# Changing a minibinder against a Streptomyces HIRAN domain-containing protein

The target was a HIRAN domain-containing protein from Streptomyces.

Target sequence: MGKARNPNGSAAWTSSTVQKTILSGRGTFTTPLRGVRHTYSDGYLADLPAGTVLDLVRDYDNPTDPNAIRVEHNGLPLGWIAKGTARPLALALDDRPAPLVTAVLHTDTRSLADTSGTDQLAGHDQVDLTVTISPRT

Starting binder: SRRERRLARLRRRALPRIREDPRLREELRRRHRQQAAVDAAGGEDSEEKMERLRREQNDWLVEVARR

All structures and binding outcomes here were predicted by computer rather than measured.

## Design 1: E4→Q and L28→F

With E4→Q and L28→F, the binder's predicted engagement with the target was impaired. L28, in helix 2, had rested against target Y40 and P77, while E4, in helix 1, had no stable partner. The variant could not be placed reliably. Phenylalanine may have been too bulky, but neither change was tested alone.

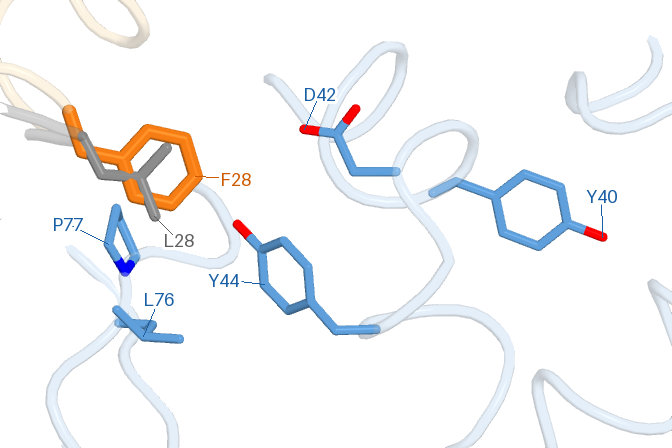
L28→F near target Y40 and P77, with the old side chain gray, the new one orange and target residues blue. Each close-up shows one of several predicted models, with close polar atoms joined by dashes; some don't hold up in repeat predictions, and the text doesn't count them.

## Design 2: R19→A

What R19→A did to modelled binding was strengthen it, and this design became the incumbent. In helix 1, arginine had touched target N74 and L76; alanine kept only L76. Binder R12 also reached target G43, while binder L15 left target L76. A small side chain may have let the helix settle more comfortably.

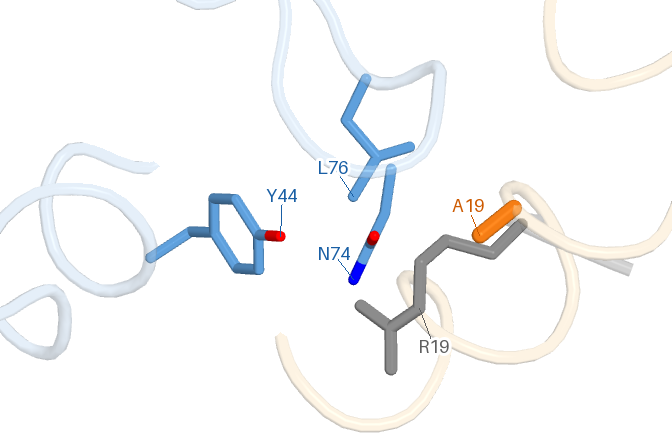
R19→A beside target Y44, N74 and L76.

## Design 3: A19→V

When A19→V was applied, predicted binding weakened, so alanine stayed. Valine kept target L76 and restored the contact with target N74. Both arginine and valine reached N74 and both trailed alanine, suggesting that extra bulk here cost more than it gained.

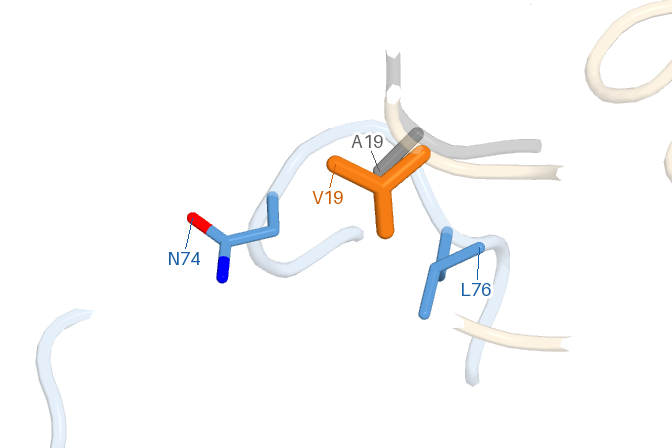
A19→V beside target N74 and L76.

## Design 4: H32→F and M50→F

Modelling suggested that, upon H32→F and M50→F, the binder retained about the same affinity. H32, in helix 2, had lain against target T39 and the strand from P77 to W80; phenylalanine kept these and added target R70. In helix 3, F50 added target R37 to methionine's contact with target H38. The broader contacts brought no evident benefit, and the incumbent stood.

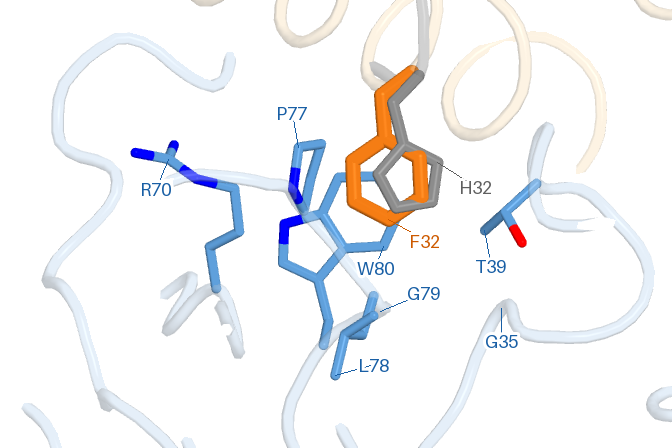
H32→F among target T39, R70 and P77 to W80.

## Design 5: H32→F and E51→R

In silico, H32→F with E51→R lowered affinity, and the pair was dropped. F32 touched the same target residues as histidine, and position 51, in helix 3, had no lasting contact either way. Binder L15 regained target L76 while binder R12 lost target G43. These contacts did not explain the decline.

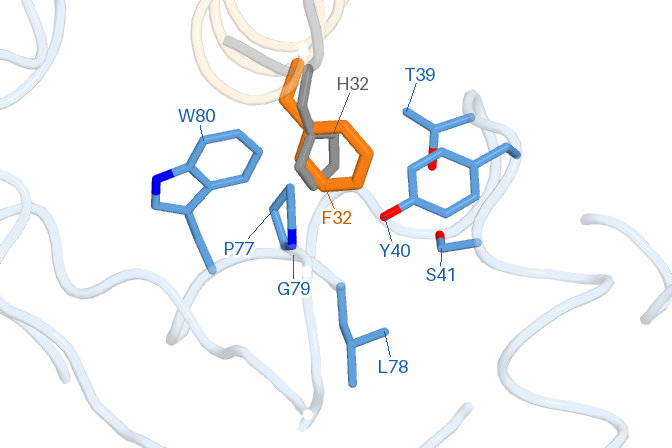
H32→F with target T39, Y40, P77 and W80.

## Design 6: H32→F

For H32→F alone, computed affinity showed no real departure from the incumbent, which kept its place. The new ring met target Y40 and held P77, L78 and W80, but gave up T39 and G79. In this background, the two aromatic side chains seemed roughly interchangeable.

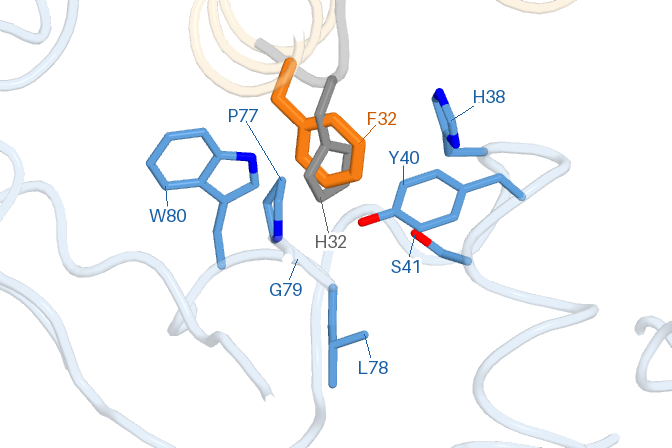
H32→F with target Y40, P77, L78 and W80.

## Design 7: R52→A and Q57→K

Once the binder took on R52→A and Q57→K in helix 3, its predicted engagement fell below the incumbent's. Position 52 had no consistent partner before or after. Q57 had grazed target T39 and Y40, whereas lysine formed a salt bridge with target D42. However, binder L15 and L28 both lost target Y40, which may have outweighed the new charge pair.

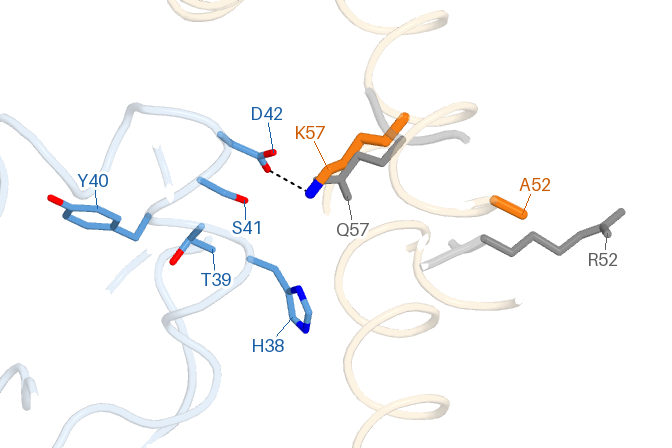
Q57→K and R52→A, with target T39, Y40 and D42.

## Design 8: L15→V

The effect of L15→V was to weaken modelled binding, so leucine remained. From helix 1, it had spanned target Y40 and Y44, while valine reached only Y44. The shorter side chain probably could not cover both aromatic rings.

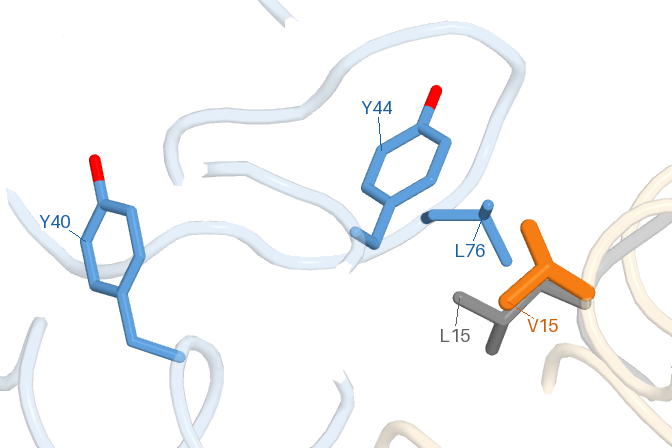
L15→V beside target Y40, Y44 and L76.

## Design 9: L28→G and R33→N

When L28→G and R33→N were applied to helix 2, predicted binding weakened sharply, and neither was kept. Glycine lost leucine's contact with target P77 and only brushed Y40. Asparagine gave up arginine's salt bridge to target D59, and binder R29 lost its own to target E72. Lost packing, lost charge pairing and a floppier helix could all have contributed.

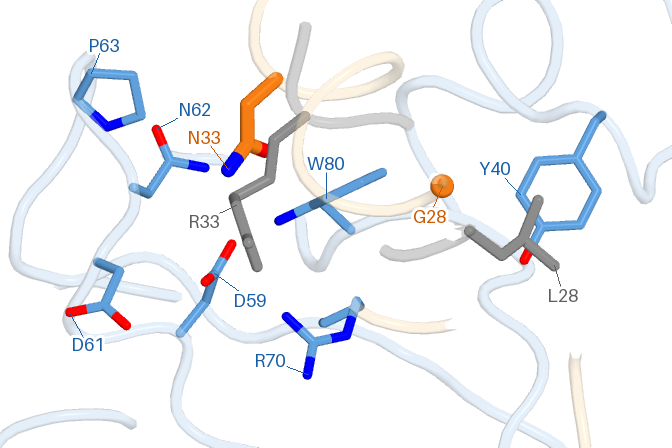
R33→N and L28→G, with target Y40, D59, R70 and W80.

## Design 10: R29→H and R33→P

Modelling suggested that R29→H with R33→P left the binder with far less affinity than the incumbent. R29 had formed a salt bridge with target E72 and a hydrogen bond to the backbone of target G75, while R33 had paired with target D59. No trustworthy bound arrangement emerged for the variant. Removing both charges was a plausible cause, as was putting proline inside helix 2.

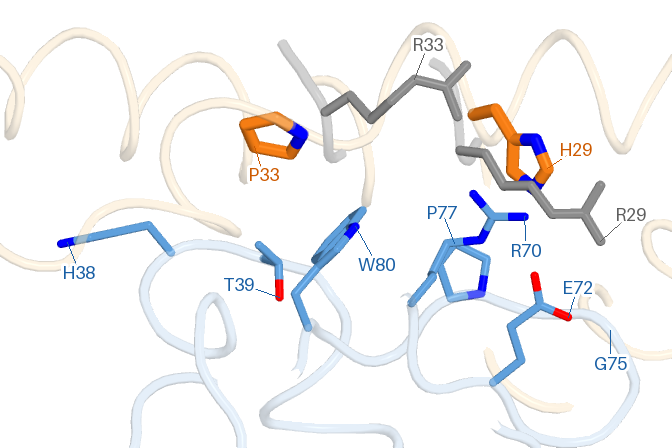
R29→H and R33→P near target R70, E72, G75 and W80.

## Design 11: R11→L

In silico, R11→L lowered affinity greatly and was discarded. R11, in helix 1, had made no persistent contact with the target, yet the variant's position on the target became uncertain. The contacts offered no explanation.

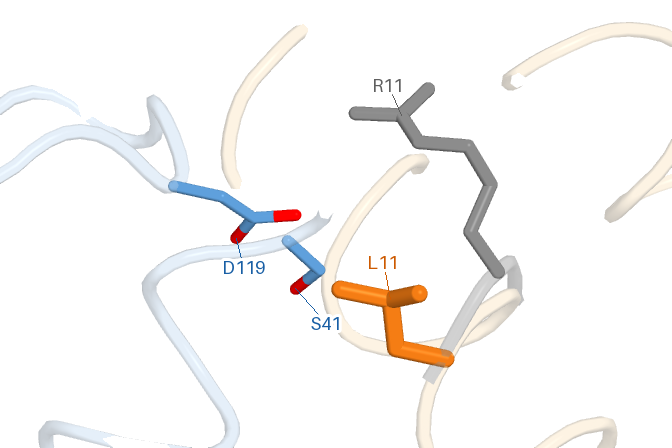
R11→L laid onto the earlier design's pose, with target S41 and D119.

## Design 12: Q35→F

For Q35→F, computed affinity improved, making this design the incumbent. Glutamine, in helix 2, had only skimmed target H38 and T39; phenylalanine settled against both and against target W80. Binder D39 traded target H38 for W80 and gained a salt bridge to target R34, while binder H32 lost target W80. The flat, nonpolar ring probably suited these aromatic neighbours better than a flexible amide.

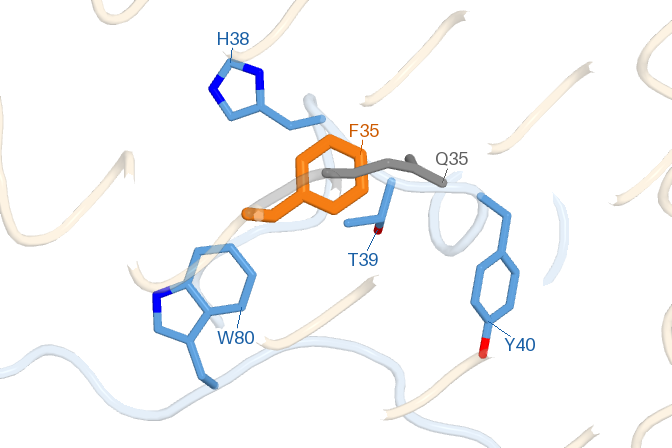
Q35→F beside target H38, T39 and W80.

## Design 13: H32→L and D39→L

With H32→L and D39→L, predicted engagement was severely impaired, and the incumbent stood. L32 kept target T39 and P77, lost L78, and added Y40 and W80. Further along helix 2, L39 found no stable partner, forfeiting aspartate's salt bridge to target R34 and hydrogen bond to target W80. Those polar losses looked the likelier cause, though neither change was isolated.

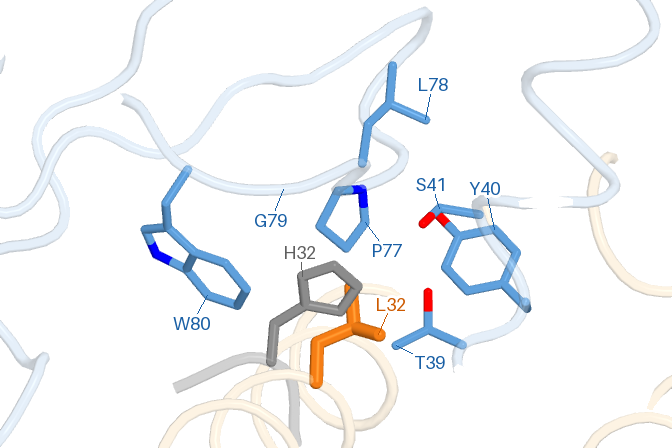
H32→L among target T39, Y40, P77 and W80.

## Design 14: H32→F and E51→R

What H32→F and E51→R did to modelled binding this time was strengthen it, and both entered the incumbent. F32 kept histidine's contacts with target T39, P77 and L78 and added Y40, G79 and W80. Target Y40 also gained a backbone hydrogen bond with binder Q57 and a contact with binder L61. R51 still had no regular partner, but its contribution could not be excluded.

The same pair had lowered predicted affinity in design 5. The only sequence difference was F35, so the pair's value apparently depended on that residue, one helical turn from F32.

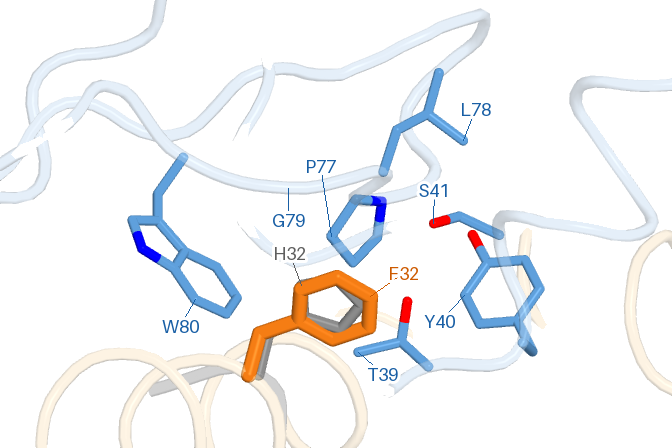
H32→F with target T39, Y40 and P77 to W80.

## Design 15: F32→D

When F32→D was applied, predicted binding weakened drastically, so phenylalanine stayed. Of the ring's partners, aspartate retained only target P77, and binder F35 lost target T39 and W80. A short, charged side chain was probably a poor match for this largely nonpolar patch.

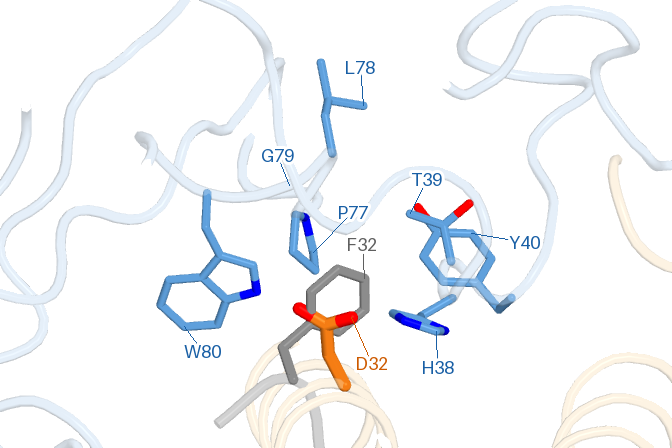
F32→D among target T39, Y40, P77 and W80.

## Design 16: L15→F

Modelling suggested that, upon L15→F, the binder lost affinity, and leucine was retained. Phenylalanine kept target Y44 but exchanged Y40 for S41. Binder L28 and F32 also lost target Y40. Smaller valine and larger phenylalanine had now both given up that tyrosine, suggesting that fit mattered more than bulk.

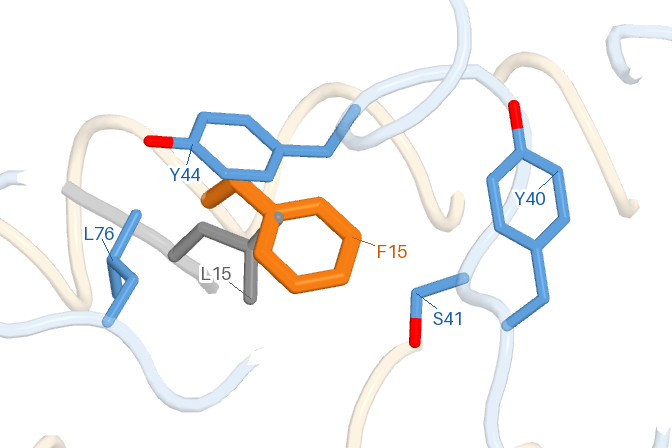
L15→F beside target Y40, S41 and Y44.

## The final design: R19→A, H32→F, Q35→F and E51→R

Design 14 was the best overall, with a confidently modelled interface and far better predicted binding than the starting binder.

Final binder: SRRERRLARLRRRALPRIAEDPRLREELRRRFRQFAAVDAAGGEDSEEKMRRLRREQNDWLVEVARR

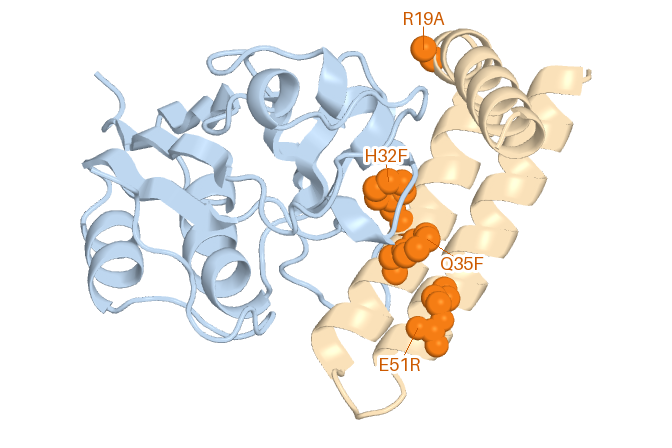
The final complex, with the target pale blue, the binder pale orange and side chains that differ from the start as orange spheres.

## What this target wants from a binder

The predictions favored an interface built around helix 2, with aromatic F32 and F35 covering target H38 to Y40 and the P77 to W80 strand. Around them, they favored leucines at binder positions 15 and 28 against target Y40, and a small alanine at 19 beside target L76.

Charge pairs framed this core: binder R29, R33 and D39 met target E72, D59 and R34, respectively, although these positions were altered only alongside other changes. Binder R12, E47 and R54 made further salt bridges that went untested.

The predictions argued against bulk at binder position 19, resizing L15, aspartate at 32, and combinations that stripped helix 2 of salt bridges or gave it glycine or proline. They also favored keeping R11, despite its lack of a steady partner, and cautioned against new contacts that came at the expense of target Y40.